The starting design is a helical minibinder of 84 residues, and it has no settled position on its target, the large ribosomal subunit protein uL24 from Alkaliphilus oremlandii. All structures here are computed, and all effects are judged from those modelled interfaces rather than measured.

Target sequence: MHVKKGDTVVVITGKDKGKKGKVLQVLPKKNRVIVEGVAMVTKHQKPNQQMQQGGRIEQEAAIDASNVMIWDKKANQGVRVGYKLENGKKVRVSKKTGEVID

Starting design: SERERAERFLRLLREFLRKAKNIEEARKYVKEMVKLLEINFDMQVRIGSSRAVFKRLLEEGDFERLRNRVFWTVGKVEEFIRRQ

The predicted pose of the binder on its target:
């Protein structure tokens, strides 16, 4: 996948278009990501000691990885990801600025 | 250490629960909680409680929902610490 946990991304389509956030988790098998503050939903969780009033828990839902781009702060925009070899290791770079993302 | 940072976060959450009585008083605690989660990104992922949730609940002004989320988060942080 072109994104990894901890990357700052921007949503490029859908109802959350334009929102930025850090990638909390990647789901490679489904080509999906969970992005901080994006696709907020309310889910029911069983009452317990931590949630005495009932099970309404707000959290980010997974979205398709194709819906996000790496946020390039210097370019102030979402950018496509390129790859290059550094010392035999494949590293990610911004196609806009050439900066290593990794 | 990661354990020490989690314990500091836990003390902040418990102080919120003990002292904050309304949304206005909650603002300072949420500001600090967000700061600690930003520095401890991996903890945020592992406990399953993102800073964005706290920010959203504060913005909505729903003190009871915010307090309940903090209470839930205490449990998650305690569980995280026990596994260390």
């Amino acid at each position: 996948m072109h994104v990894k946990k901890g990357d700052t991304v921007v949503v490029i389509t859908g109802k959350d278009k334009g929102k930025k956030g850090k990638v909390l988790q990647v789901l490679p098998k489904k080509n999906r990501v969970i992005v901080e503050g994006v696709a907020m939903v309310t889910k029911h969780q069983k009452p317990n000691q931590q949630m005495q009033q009932g099970g309404r828990i707000e959290q980010e839902a997974a979205i398709d990885a194709s819906n996000v781009m790496i946020w390039d702060k210097k370019a102030n925009q979402g950018v496509r990801v390129g790859y290059k070899l550094e010392n035999g290791k494949k590293v990610r770079v911004s196609k806009k600025t050439g900066e290593v993302i990794d | 250490s990661e354990r020490e940072r989690a314990e500091r976060f836990l003390r902040l959450l418990r102080e919120f629960l003990r002292k904050a009585k309304n949304i206005e008083e909650a603002r300072k605690y949420v500001k600090e909680m967000v700061k600690l989660l930003e520095i401890n990104f991996d903890m945020q992922v592992r406990i399953g409680s993102s800073r964005a949730v706290f920010k959203r609940l504060l913005e909505e002004g729903d003190f009871e929902r915010l307090r309940n989320r903090v209470f839930w988060t205490v449990g998650k942080v305690e569980e995280f610490i026990r596994r260390q």

Each step mutates the reference, meaning the best design so far, and is compared with it.

Step 1 pairs R51M, in the binder's fourth helix, with R69E, in its fifth. The predicted consequence is weakened binding. One positive charge becomes a hydrophobic side chain and the other is reversed. Neither design is placed reliably on the target, so no particular contact can be blamed.

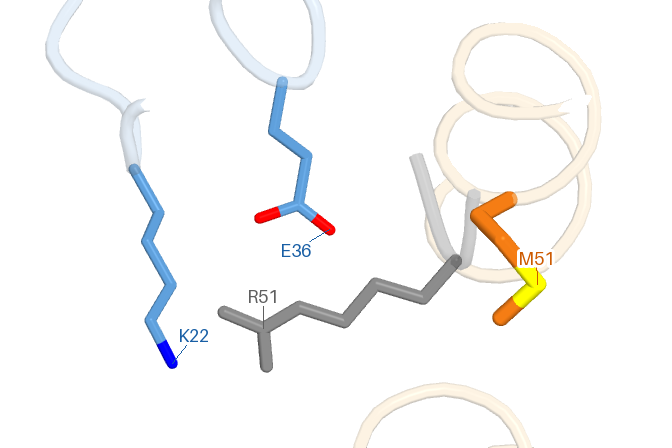
R51M near target Lys22 and Glu36, with the old side chain in gray, the new one in orange and target residues in blue. Throughout, dashed lines are the polar contacts of just the one model drawn; the text goes by what most predictions agree on, which may be fewer bonds.

Step 2 combines R51E with R65L, in the fifth helix. The variant's predicted affinity sinks below the reference. Two arginines again disappear, this time for an acid and a leucine. The placement remains uncertain, and the two effects cannot be separated.

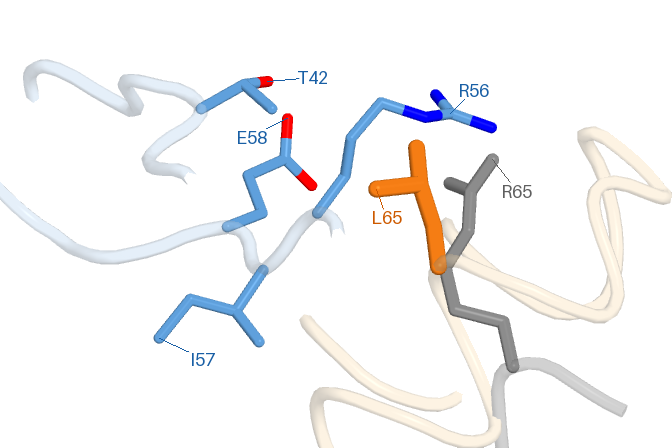
R65L beside target Thr42, Arg56, Ile57 and Glu58.

Step 3 is F41E, in the third helix, and it weakens modelled affinity for the target. A broad aromatic surface gives way to a carboxylate, which is costly to bury, but there is no dependable pose in which to check that explanation.

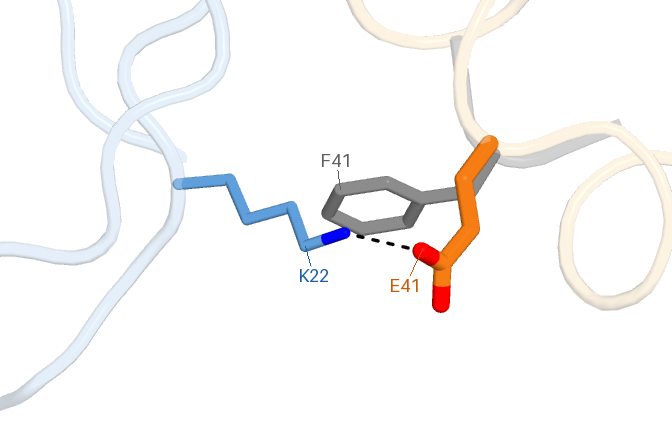
F41E near target Lys22, with the old binder laid onto the new pose.

In step 4, W72L makes predicted binding weaker. Leucine keeps this fifth-helix position hydrophobic while offering much less surface than tryptophan. Size may matter here, although the binder still does not settle on a site.

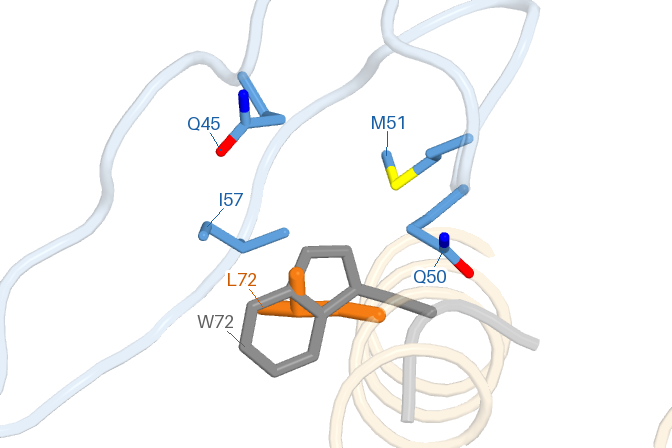
W72L among target Gln45, Gln50, Met51 and Ile57.

Step 5 sets F41L with E64M against the reference, and the predicted advantage goes to the reference. The pair removes an aromatic ring from the third helix and a negative charge from the fifth. Both poses are too uncertain to show which change matters.

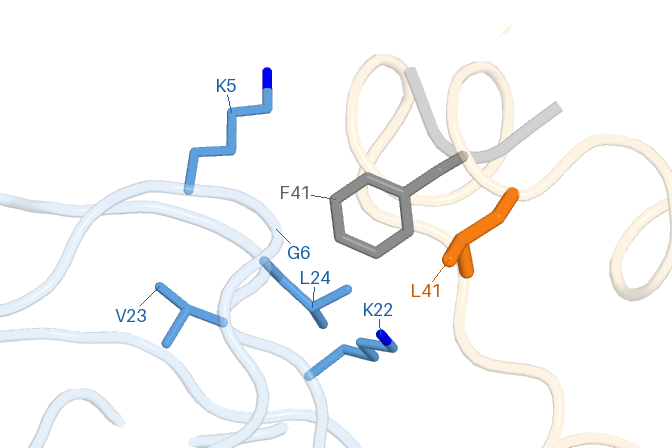
F41L beside target Lys5, Gly6, Lys22, Val23 and Leu24.

Step 6 is G75A, and its predicted consequence is strengthened binding. The binder now takes a position from which contacts can be read, yet its Ala75 makes no consistent one itself. Alanine favors helical structure much more than glycine does, so the gain plausibly comes from steadying the fifth helix. This variant becomes the reference.

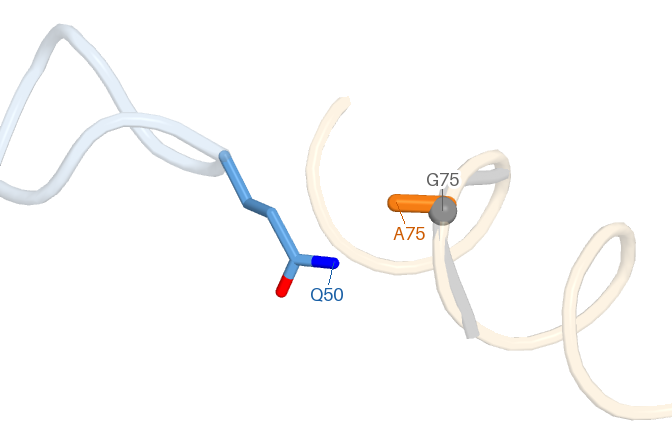
G75A near target Gln50.

Step 7 is R65A, and the variant's computed affinity falls far below the reference. Binder Arg65 forms a salt bridge with target Glu58 and lies against target Arg56, despite their like charges. Alanine can reach neither, and the pose becomes unreliable. The long, charged side chain appears to anchor the helix on this target strand, which also fits the loss when R65L is among the mutations.

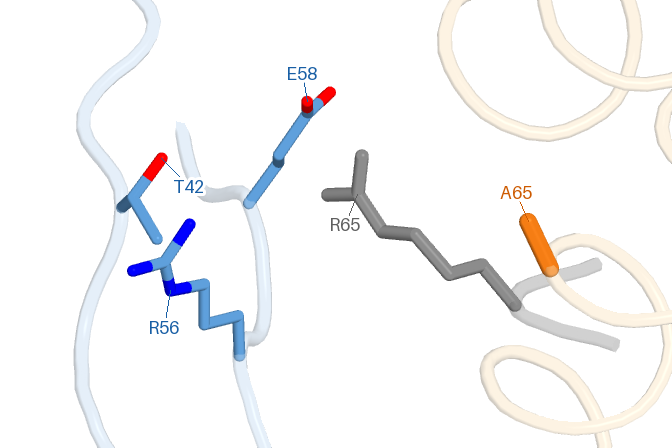
R65A facing target Thr42, Arg56 and Glu58.

Step 8 brings N40A, in a binder loop, together with R69Q, and greatly improves predicted affinity. Position 40 has no lasting contact in either form. Binder Gln69 keeps the hydrogen bond that arginine makes to the backbone of target Glu58, and also nestles against target Ile57 and Glu58. The shorter, neutral donor may fit this strand more closely, though neither mutation is tested alone.

Elsewhere, binder Gln44 meets target Leu24, binder Val45 meets target Gln25, and the backbone of binder Gly48 hydrogen-bonds to target Gln59. Binder Phe41 leaves target Gly6. Both mutations are carried forward.

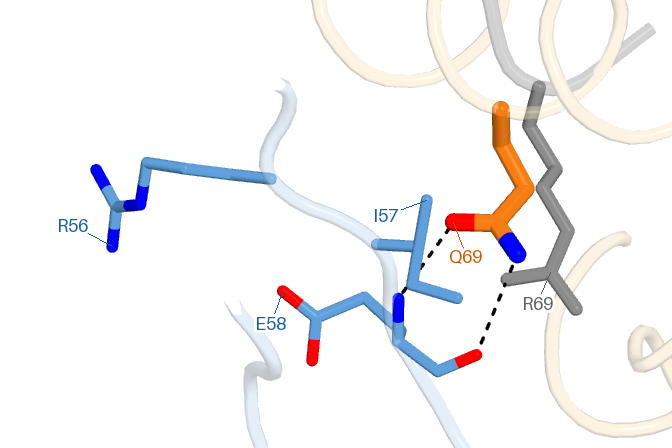
R69Q alongside target Arg56, Ile57 and Glu58.

In step 9, G48L makes modelled binding weaker. The backbone hydrogen bond from this binder loop to target Gln59 disappears, and the leucine only grazes that residue. Binder Val45 also loses target Gln25, while binder Phe41 regains target Gly6. Glycine probably allows a loop shape or a close approach that a bulky side chain prevents.

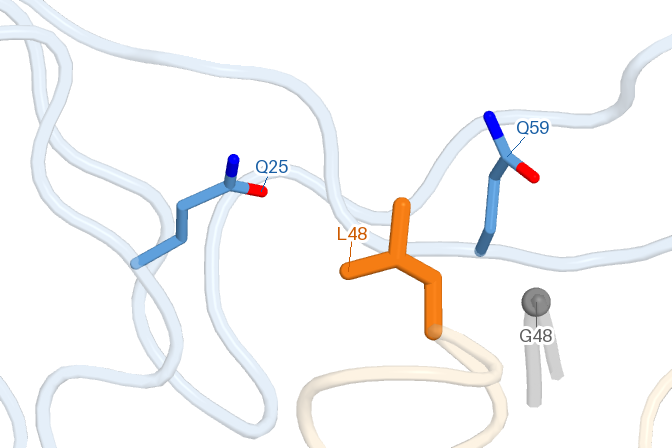
G48L near target Gln25 and Gln59.

Step 10 compares V45S, R51K and F71R together with the reference, and the predicted advantage goes to the variant. In the third helix, Ser45 trades valine's packing against target Leu24 and Gln25 for a hydrogen bond to target Lys5. Binder Lys51 keeps arginine's packing and salt bridge with target Glu36, without its close approach to the positive target Lys22. In the fifth helix, Arg71 rests on target Gln53, whereas phenylalanine lies on target Met51. Binder Phe41 also picks up target Gly6 again.

The new hydrogen bond and the eased repulsion are both plausible contributors, but the credit belongs to the group. All three mutations enter the reference.

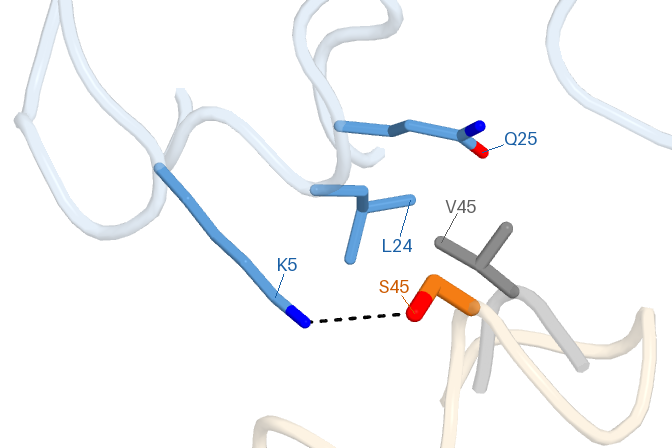
V45S beside target Lys5, Leu24 and Gln25.

Step 11 is Q44M, in the third helix, with strengthened binding as the predicted consequence. Glutamine lies against target Leu24, while methionine lies against target Glu36. Around it, binder Phe41 gains contact with target Lys5, binder Ser45 with target Leu24 and binder Ser50 with target Glu36, though binder Asp42 gives up its packing against target Lys5. The flexible, nonpolar side chain seems to help this whole stretch seat more snugly. Met44 is kept.

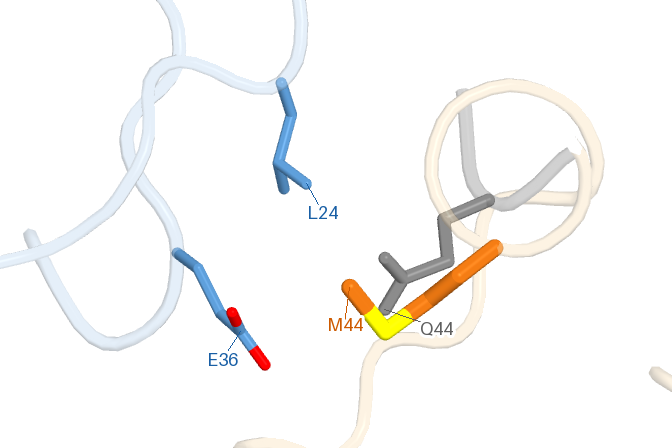
Q44M with target Leu24 and Glu36.

Step 12 combines R46E, L57H and N68Q. The variant's predicted affinity drops far below the reference, and its pose can no longer be trusted. In the reference, binder Arg46 only brushes target Lys5, and binder Leu57 only brushes target Glu58. Binder Asn68, in the fifth helix, is much more engaged, hydrogen-bonding to target Gln53 and to the backbone of target Gly54 and Arg56. Glutamine's extra methylene could put the amide out of register with those partners. That makes N68Q the natural suspect, but the other two could disturb the binder's own fold.

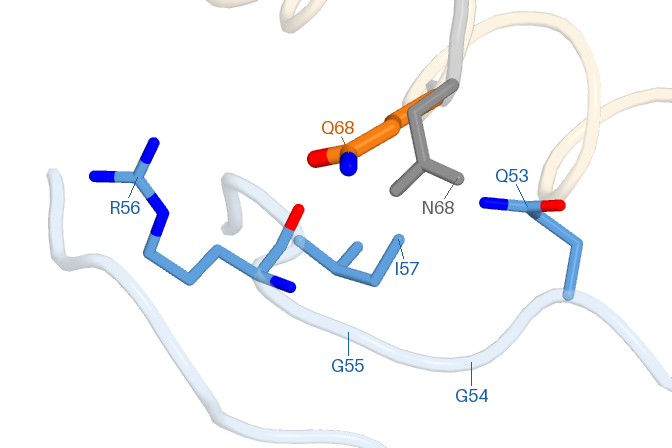
N68Q near target Gln53, Gly54, Gly55, Arg56 and Ile57, with the variant laid onto the earlier design's pose.

Step 13 is S45Y, which weakens computed affinity for the target. Serine hydrogen-bonds to target Lys5 and touches target Leu24, whereas tyrosine packs against and hydrogen-bonds to target Gln25. The backbone bond from binder Gly48 to target Gln59 is also lost, as it is with G48L. The large ring probably displaces the neighboring loop, at a cost its new contacts do not repay.

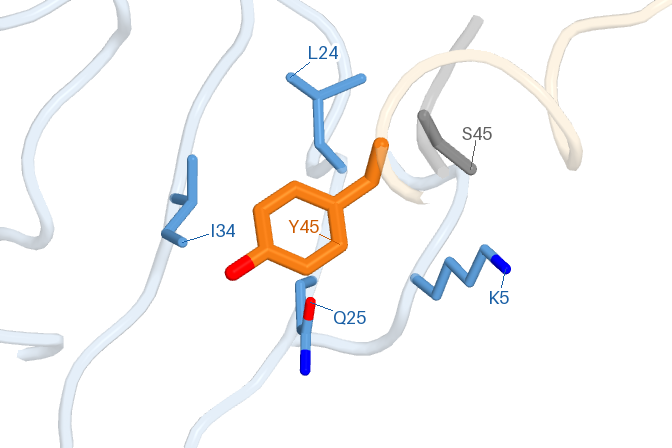
S45Y among target Lys5, Leu24, Gln25 and Ile34.

In step 14, F41Y, Q69M and R82W together make predicted binding much weaker, leaving no reliable placement. In the reference, binder Phe41 covers target Lys5, Gly6, Lys22 and Leu24, a patch that may have no room for tyrosine's hydroxyl. Methionine at 69 cannot donate glutamine's hydrogen bond to the backbone of target Glu58. Binder Arg82, late in the fifth helix, has no persistent contact to lose. The first two mutations are the likelier causes, though neither is isolated.

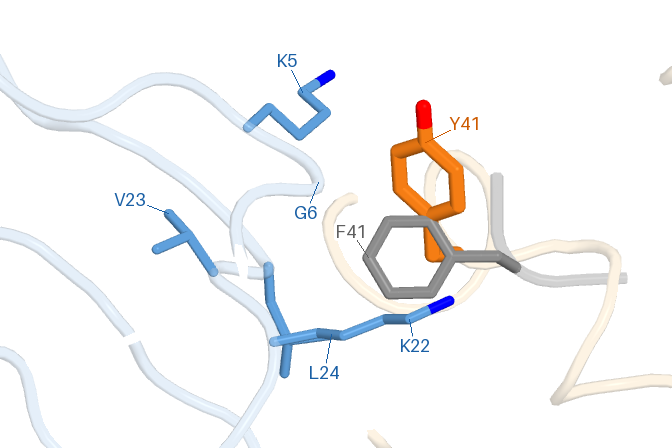
F41Y beside target Lys5, Gly6, Lys22, Val23 and Leu24.

Step 15 weighs F41Y, A52E and Q69R against the reference, and the prediction favors the reference by a wide margin. The pose is again uncertain. Binder Ala52, in the fourth helix, hydrogen-bonds through its backbone to target Glu36, so a glutamate there would bring two acids close together. Arginine at 69 undoes part of step 8, and the tyrosine recurs from step 14. Any of the three could contribute.

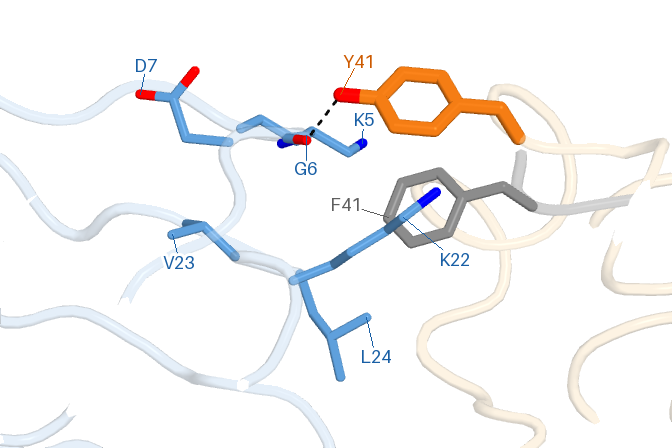
F41Y with target Lys5, Gly6, Asp7, Lys22, Val23 and Leu24.

Step 16 is Q69V alone, and the predicted consequence is greatly weakened binding. Binder Gln69 lies along target Glu58 and hydrogen-bonds to its backbone. Valine is short, has no side-chain donor and suits helices less well, and with it the binder loses its defined position. A donor of the right length seems important here: glutamate and methionine also lack one, while arginine supplies one on a longer, charged arm.

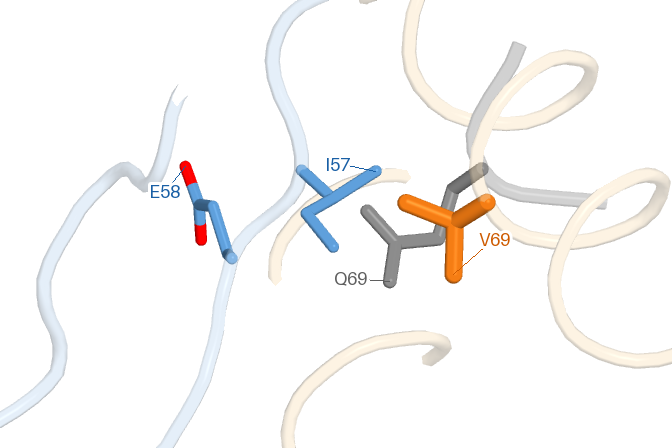
Q69V facing target Ile57 and Glu58.

Step 17 returns to F41E, now in the current reference, and the variant's modelled affinity sinks far below it. The glutamate touches target Lys22 and forms a salt bridge with it, but abandons phenylalanine's contacts with target Lys5, Gly6 and Leu24. The backbone bond from binder Ala52 to target Glu36 goes too. Although lysines flank this patch, a broad nonpolar face appears to be worth more than a matching charge.

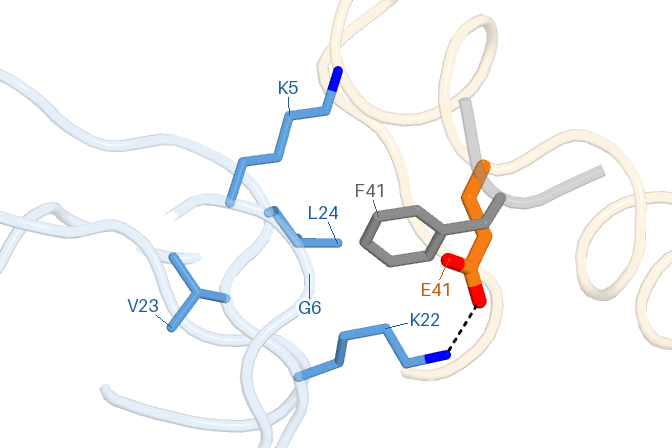
F41E against target Lys5, Gly6, Lys22, Val23 and Leu24.

Step 18 is R71Q, which leaves predicted affinity about as it is. Arginine rests on target Gln53, while glutamine only skims target Met51 and Gln53, and binder Ala75 loses its contact with target Met51. These contacts along a target loop seem to contribute little. The reference keeps Arg71.

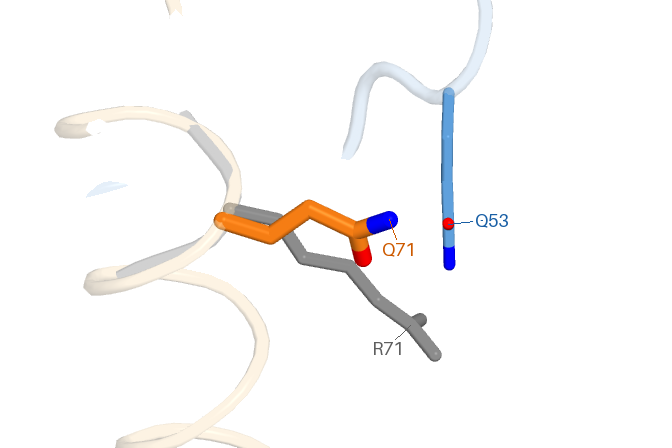
R71Q beside target Gln53.

The best design overall is the reference from step 11, carrying N40A, Q44M, V45S, R51K, R69Q, F71R and G75A. It is predicted to bind far better than the start, and its interface is modelled with confidence.

Final design: SERERAERFLRLLREFLRKAKNIEEARKYVKEMVKLLEIAFDMMSRIGSSKAVFKRLLEEGDFERLRNQVRWTVAKVEEFIRRQ

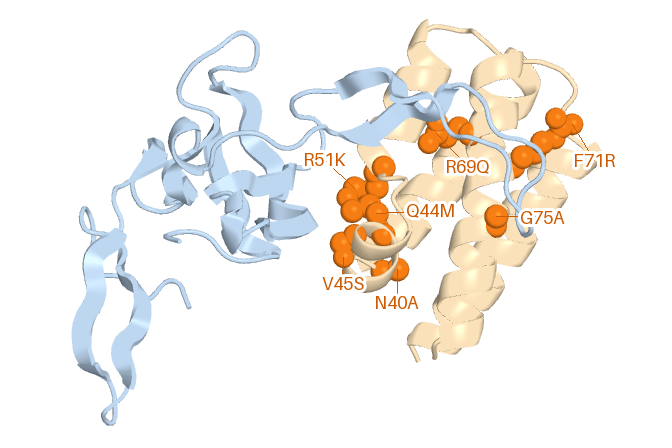
The whole final complex, with the target in pale blue, the binder in pale orange and side chains that differ from the start as orange spheres.

The predictions favor a binder that covers two areas of uL24. At the first, target Lys5, Gly6, Lys22 and Leu24 take a plain aromatic ring, binder Phe41. Beside it, binder Asp42 forms a salt bridge with target Lys5, and a small polar Ser45 hydrogen-bonds to it. Target Glu36 suits a nonpolar neighbor in binder Met44, a positive partner in binder Lys51, and backbone hydrogen bonds from binder positions 51 and 52. In the binder's loop, Gly48 bonds to target Gln59 and Ser50 to target Glu60.

At the second area, the target strand from Arg56 to Glu58 and the loop before it favor well-placed polar side chains. Binder Arg65 pairs with target Glu58 and hydrogen-bonds to target Thr42, while the amides of binder Asn68 and Gln69 engage the target's backbone. Packing completes the fit, with binder Trp72 on target Met51 and Ile57, and binder Val53 and Arg56 on target Met40. Alanine is preferred to glycine at binder position 75, and position 71 accepts arginine or glutamine about equally.

On the binder, the predictions argue against an acid at 41, bulk at 45 or 48, trimming Arg65 or Trp72, and losing the donor at 69. Tyr41, Glu52 and Gln68 also call for caution, although they appear only alongside other mutations. A new salt bridge or hydrogen bond is not favored when it costs the packing and backbone bonds already in place.